Nanobody recognition of the UPF0235 protein ADN00_00080

The surface that this nanobody covers on its target, the UPF0235 protein ADN00_00080 from Chloroflexota, is a set of strands bearing aliphatic and polar side chains, bordered by loops and the N-terminal segment. Structures and binding effects are all model predictions here, and experiments might show otherwise.

Target: MKSNSPKFKDGKTGVALTVRVTPRSKKNEIVEILDDGTLKIRLTAPPLEGRANKVLIQFLAEVLSVSESRIDIVAGETGRNKLVTIEDMDAKDLQARISLALGVKKD

Starting nanobody: QVQLVESGGGLVQVGGSLRLSCVVSGSTGIMLLMGWYRQAPGKRREMVADIWRSGDADYAGSVKGRFTISRDNAKKTSYLQMNNVKPEDTGVYYCRLYSRGEYWGQGTQVTVSS

Structure prediction before any mutation:
Amino acid sequence: MKSNSPKFKDGKTGVALTVRVTPRSKKNEIVEILDDGTLKIRLTAPPLEGRANKVLIQFLAEVLSVSESRIDIVAGETGRNKLVTIEDMDAKDLQARISLALGVKKD
Amino acid sequence: QVQLVESGGGLVQVGGSLRLSCVVSGSTGIMLLMGWYRQAPGKRREMVADIWRSGDADYAGSVKGRFTISRDNAKKTSYLQMNNVKPEDTGVYYCRLYSRGEYWGQGTQVTVSS
């Protein structure tokens, strides 16, 4: 189950989010939440496929306070739009952690 | 309960055009990503195109400029317009949906004849 399969298929709990990545930035940061719920994220990594994905997973693990092993990129591995899954998390928990990371209260 | 049904596959001559459709039925929730993948005999299934909820599209390098993905959210349908097809485009084309989970269609055969 390490490859491209979503972790949800086996009855496991988890959540998915979309991310738009801007590489070659000065620092790793969440810039904003777009109107469709996508996280716009700047990364320091060059636009090389594997490096940006590794940095993204490390960054998300840090800012959301989850281990890297719970995070997968299941689509968009070579592009700037990415579909990310996080194991053992629900949408409410994810929203709270994103809000905390941005310092913004929602609703 | 969620089903993805591909249509539009078949035989097409080199340089020709073909349009694939994928209709989604059932209760899916938000359709975050719709995509098309393909698999030639003896090869791994590979991404051809993805279209995101935002409307952005991504393409494999081998099809960029020749193929166009689109989606109609009201009809719960994605389309793959294949132009200027080449022999290497031959394979089974699968529709992919990511929403509450990941879903795949059964595939439709595209054969490019020289």

Numbering is sequential along each chain and follows no antibody scheme. All mutations are in the nanobody, and each variant is compared with the template, the best design so far.

1. L32Y/D56G is predicted to weaken binding. L32 in CDR1 rests against target L83, while D56 in CDR2 only grazes target R20 and N81. The variant cannot be placed reliably on the target. Tyrosine may be too large for the leucine contact, or glycine may loosen CDR2.

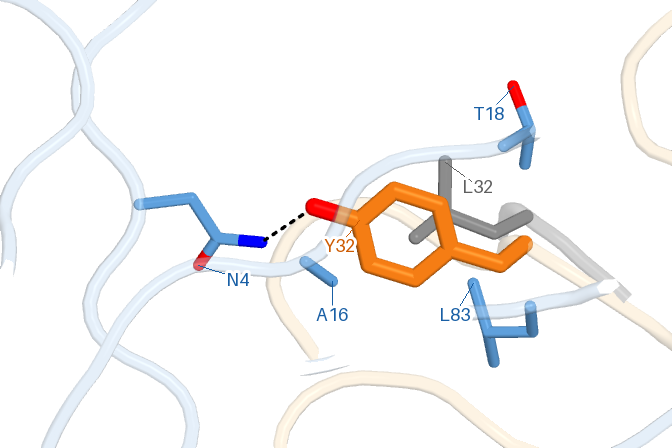
L32Y near target N4, A16, T18 and L83, with the old side chain gray, the new one orange and target residues blue. Only one of the repeated predictions is pictured each time, with dashes for its possible hydrogen bonds; the text follows the consensus of the predictions, so the two can differ.

2. W52Y/R96W scores below the template. W52 in CDR2 spreads across target T18, A75, G76 and N81 to L83, and R96 in CDR3 hydrogen-bonds to the backbone of target V74. No dependable pose remains, perhaps because a rigid tryptophan cannot reproduce the arginine's bond, although the smaller ring at 52 may also matter.

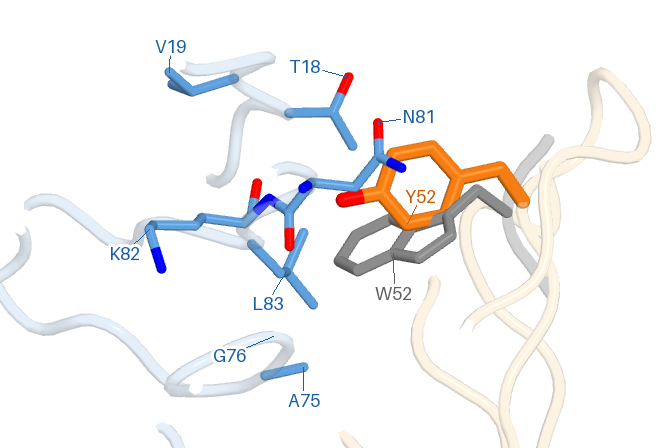
W52Y, laid onto the template's pose, with target T18, A75, N81 and L83.

3. Y98V/E102K is expected to hurt. In CDR3, Y98 covers a largely nonpolar patch of target P6, F8, A16, V74, L83 and T85, whereas E102 just reaches target K9. The variant's placement is uncertain. Valine is probably too short to cover the patch, and the charge reversal may add a penalty.

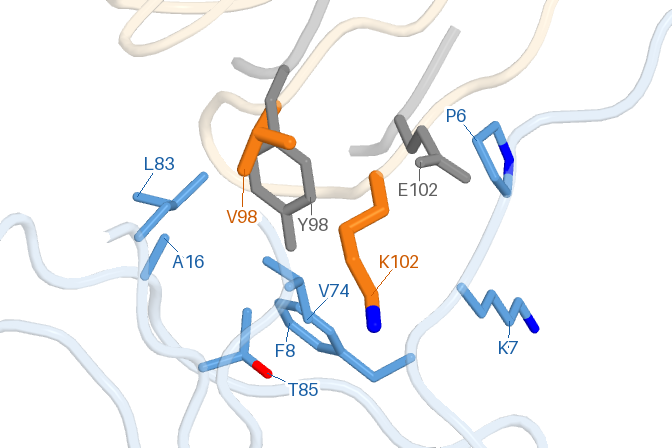
Y98V/E102K with target P6, F8, A16, V74, L83 and T85.

4. D56Q is predicted to be deleterious. The aspartate lies at the fringe of target R20 and N81, and with glutamine the complex is poorly defined. The mutation may give up a weak attraction to the arginine while offering nothing in return.

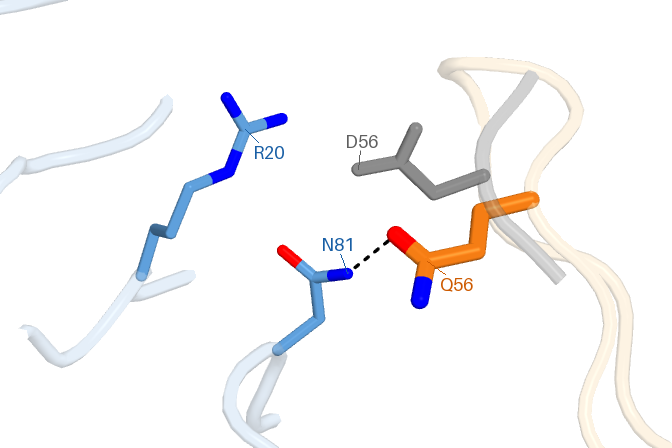
D56Q beside target R20 and N81.

5. The S54A/R96K variant is predicted to bind more weakly. S54 in CDR2 only brushes target D36, while R96 bonds to the target V74 backbone. No clear pose emerges. Since lysine keeps the charge, the reach and shape of arginine may be what matters, but the lost serine hydroxyl cannot be excluded.

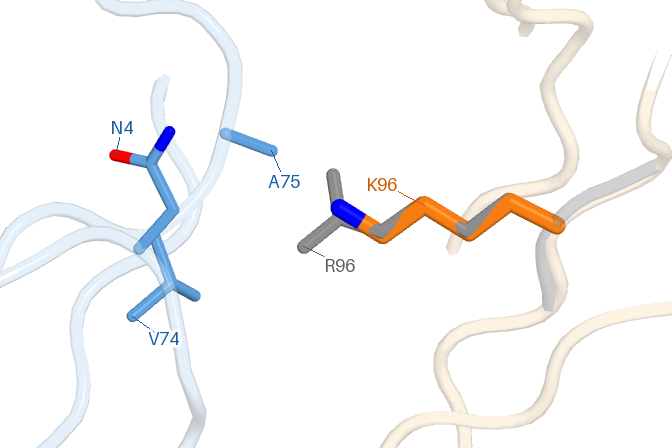
R96K, laid onto the template's pose, near target N4, V74 and A75.

6. E102R scores below the template. The glutamate has only marginal contact with target K9, yet its replacement leaves the docking uncertain. A positive charge is plausibly unwelcome near this lysine-bearing stretch of the target, in line with variant 3.

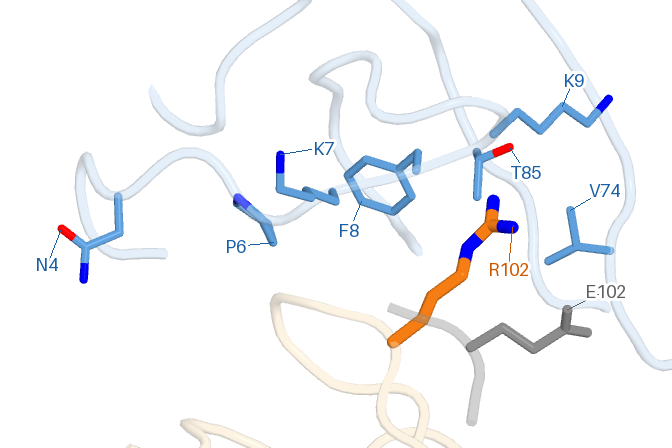
E102R with target P6, K7, F8 and K9.

7. S54T/D58S is predicted to weaken binding. Both CDR2 residues are peripheral, S54 near target D36 and D58 near target G79 and N81. The variant has no trustworthy pose, and such faint contacts do not explain the loss.

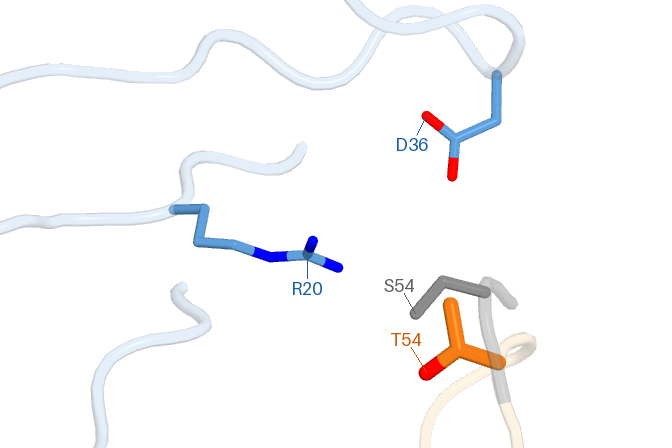
S54T near target R20 and D36.

8. Y98W/R100N is predicted to strengthen binding and becomes the template. W98 keeps the tyrosine's contacts with target P6, A16, V74, L83 and T85, though not F8. Also in CDR3, R100 skims target F8, whereas N100 has no lasting contact. The broader indole may cover the nonpolar patch better, but the two mutations are not tested apart.

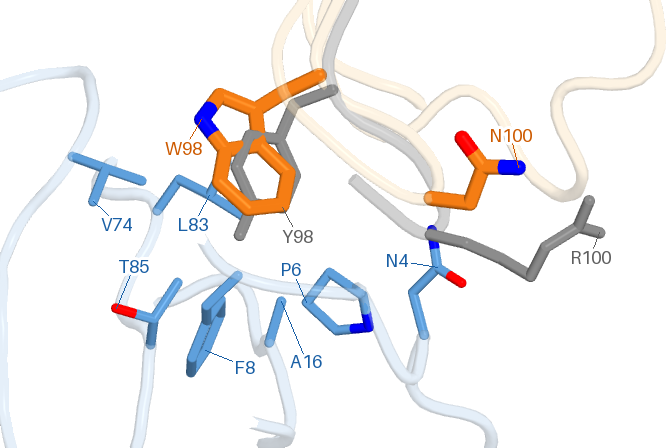
Y98W/R100N with target P6, F8, A16, V74, L83 and T85.

9. I30N/R53G is expected to help, and both mutations are kept. Position 30 in CDR1 has no stable target contact before or after. R53 in CDR2, initially bonded to the backbone of target D36, hardly reaches it in this template, and G53 makes no persistent contact. The contacts leave the gain unexplained, though shedding a bulky, little-used arginine could ease the loop's approach.

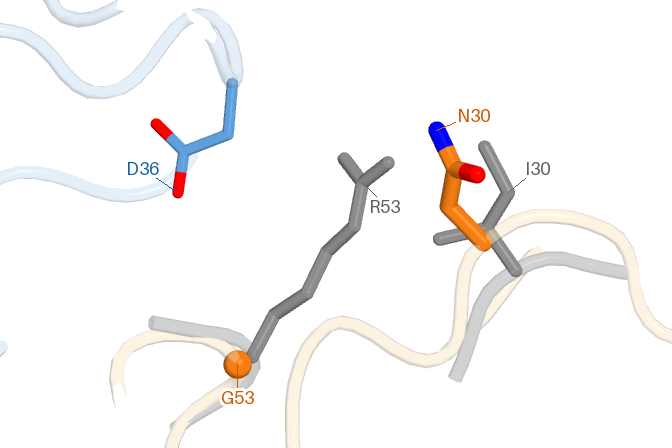
I30N/R53G with target D36.

10. W52L/A57R scores above the template and replaces it. The pose shifts, and L52 retains only target T18 and N81 from the tryptophan's wide footprint. Position 57 in CDR2, previously unengaged, bonds through its backbone to target R20. Nanobody D50 takes over from D56 in hydrogen-bonding to target N81, the G53 backbone bonds to target D36, and L32 meets target N4. A smaller residue at 52 may allow CDR2 to settle against the strands.

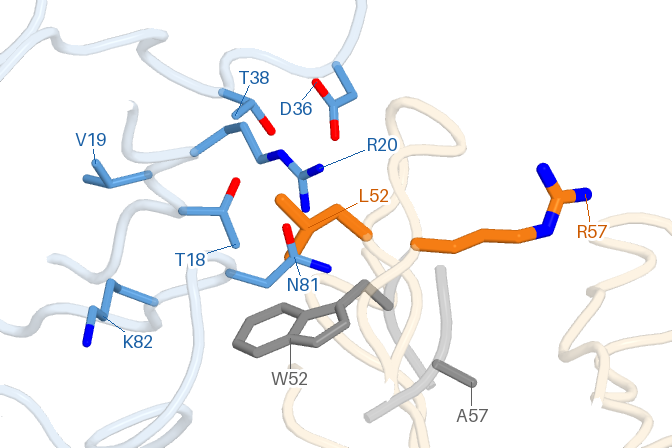
W52L/A57R with target T18, R20, D36 and N81.

11. L52Y/G53R is predicted to be strongly deleterious. In the template, L52 fits against target T18 and N81, and the G53 backbone bonds to target D36. The variant finds no convincing pose, suggesting that the shifted loop lacks room for one or both larger side chains.

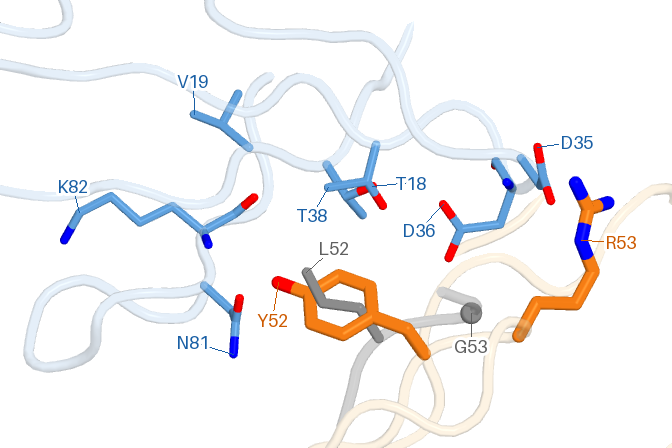
L52Y/G53R with target T18, D36, T38 and N81.

12. G29Y/R57Q scores far below the template. G29 in CDR1 has no regular target partner, and R57 bonds to target R20 through its backbone, which glutamine could also do. The resulting pose is unreliable and the contacts give no clear cause. CDR1 may need the conformational freedom of glycine.

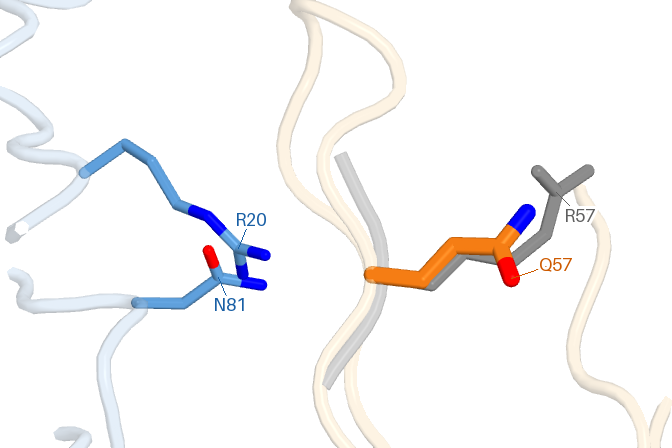
R57Q, laid onto the template's pose, near target R20 and N81.

13. The D56L variant is predicted to bind more tightly and is carried forward. Leucine preserves the contact with target R20 and the bond from its own backbone to target N81, and it also reaches target L34. Nearby, nanobody D58 gains a salt bridge to target R80. In this pose, target L34 and the aliphatic stem of R20 appear to offer a nonpolar seat, despite the arginine's charge.

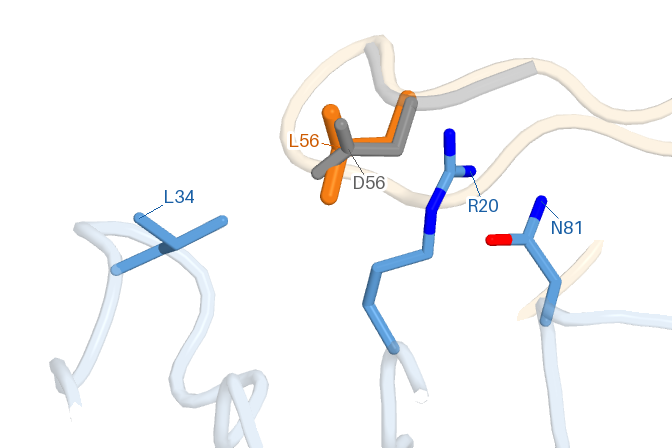
D56L with target R20, L34 and N81.

14. L56H is expected to hurt greatly. Leucine lies against target R20 and L34, whereas histidine yields no well-defined complex. Its flat, polar ring probably suits this seat poorly, which supports a nonpolar reading of the previous gain.

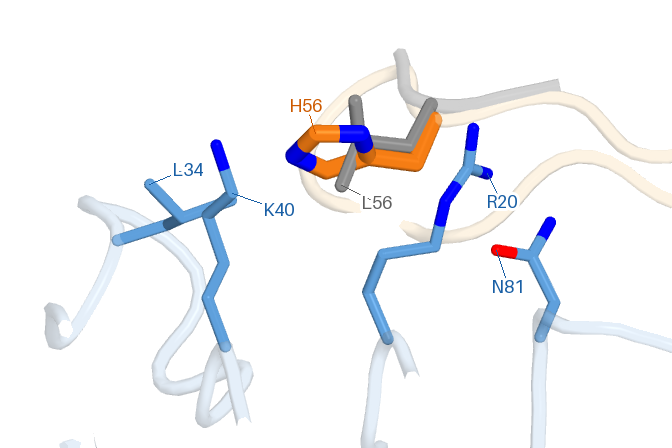
L56H, laid onto the template's pose, with target R20, L34, K40 and N81.

15. I51L is predicted to weaken binding sharply. I51 in CDR2 scarcely meets target N81, yet its isomer cannot be docked with confidence. Direct contacts do not account for this. The β-branched side chain may instead support the loop's shape from within the nanobody.

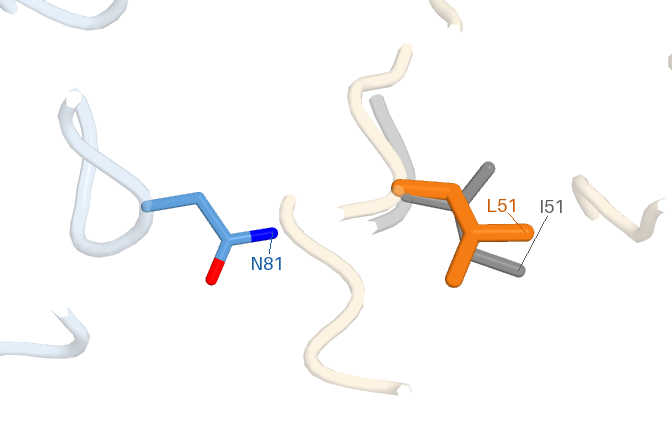
I51L, laid onto the template's pose, near target N81.

16. R57A is predicted to be neutral, and the template keeps R57. Alanine makes the same backbone bond to target R20, although nanobody R96 loses its bond to target V74. The arginine side chain at 57 thus seems dispensable, which points to W52L as the likelier source of the gain in variant 10.

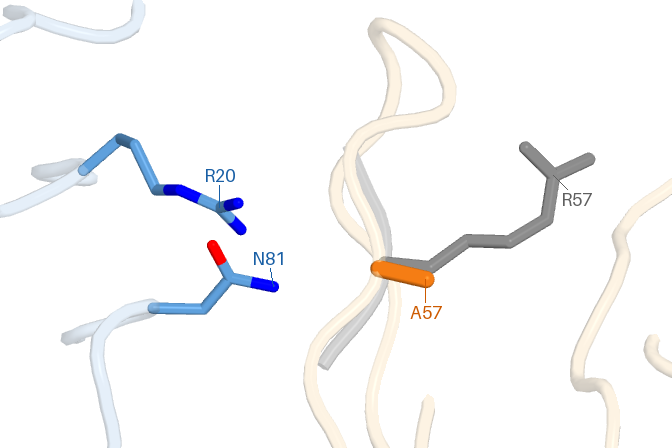
R57A beside target R20 and N81.

17. E102D is predicted to be beneficial and joins the template. Neither acid contacts the target steadily, and the gains appear elsewhere: N30 bonds to the backbone of target S3, R96 leans on target A75, and W98 on target P6. Shortening the side chain while keeping its charge may adjust the loops indirectly.

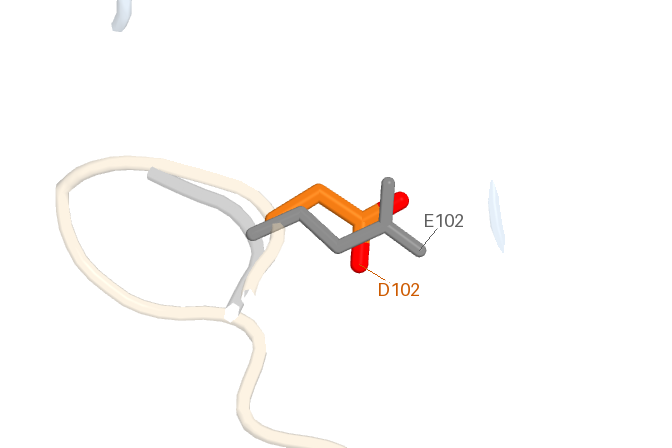
E102D, with no target residue close enough to be drawn.

18. G53N/D58H scores far below the template. The G53 backbone bonds to target D36, while D58 holds target R80 by a salt bridge, close packing and a hydrogen bond to the arginine's backbone. The variant's position is unresolved. Histidine cannot supply the negative charge, and asparagine may crowd the turn at 53, so either could be responsible.

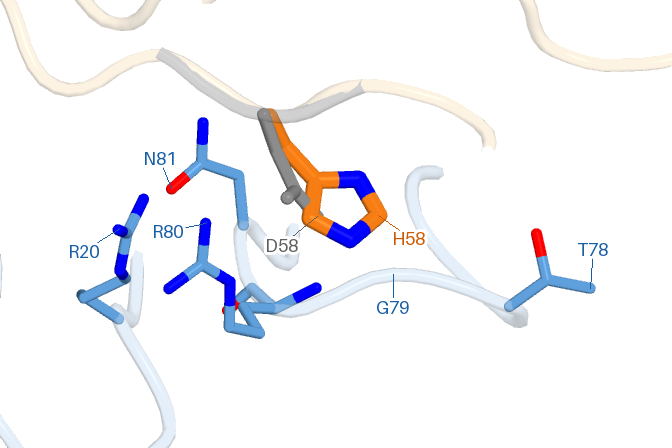
D58H, laid onto the template's pose, with target T78, G79, R80 and N81.

19. The L52F/S54N variant is predicted to bind much more weakly. F52 adds target K82 and L83 to the leucine's contacts. N54 hydrogen-bonds to target D36 and T38 but gives up the serine's contact with target L34. Elsewhere, L33 gains target A75 and L56 settles against target N81, while N30 loses its bond to target S3, D50 its bond to target N81, and L32 its contact with target A16. The larger side chains seem to win local contacts at the expense of the overall fit.

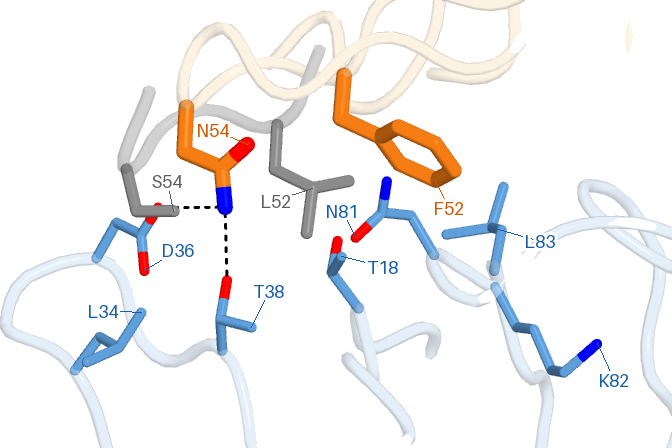
L52F/S54N with target T18, L34, D36, T38, N81, K82 and L83.

The best design is variant 17, which carries I30N/W52L/R53G/D56L/A57R/Y98W/R100N/E102D. It has a confidently modelled interface and is predicted to bind far more tightly than the starting nanobody.

Final nanobody: QVQLVESGGGLVQVGGSLRLSCVVSGSTGNMLLMGWYRQAPGKRREMVADILGSGLRDYAGSVKGRFTISRDNAKKTSYLQMNNVKPEDTGVYYCRLWSNGDYWGQGTQVTVSS

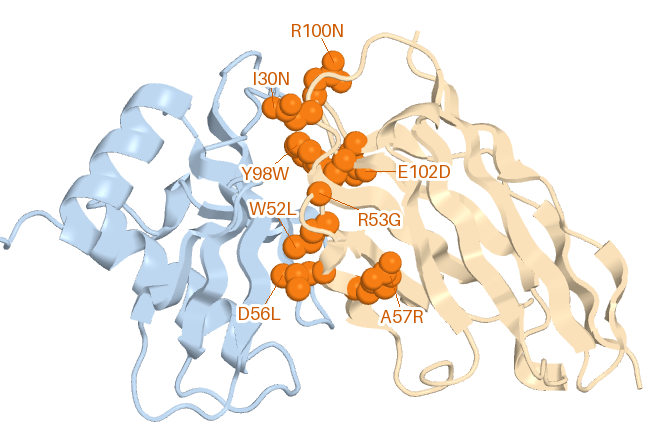
The final complex, with the target pale blue, the nanobody pale orange and side chains that differ from the start as orange spheres.

The predictions favor a binder that covers the target's nonpolar patch around A16, V74 and L83 with a large aromatic residue at 98 and leucines at 32 and 33. Hydrogen bonds secure the margins, from R96 to the target V74 backbone and from N30 and S99 to the target's N-terminal segment.

In CDR2 they favor a compact fit: leucine at 52 against target T18 and N81, small residues at 53 and 54 beside target D36, and leucine at 56 against target R20 and L34. Aspartates at 50 and 58 pair with target N81 and R80, respectively, while position 57 contributes mainly its backbone. Outside the main contacts, isoleucine is preferred at 51 and aspartate at 102.

Single mutations argue against glutamine or histidine at 56, leucine at 51 and arginine at 102. Paired mutations suggest, less firmly, avoiding aromatic residues at 52, added bulk at 29, 32, 53 or 54, a small residue at 98, and replacement of D58 or R96.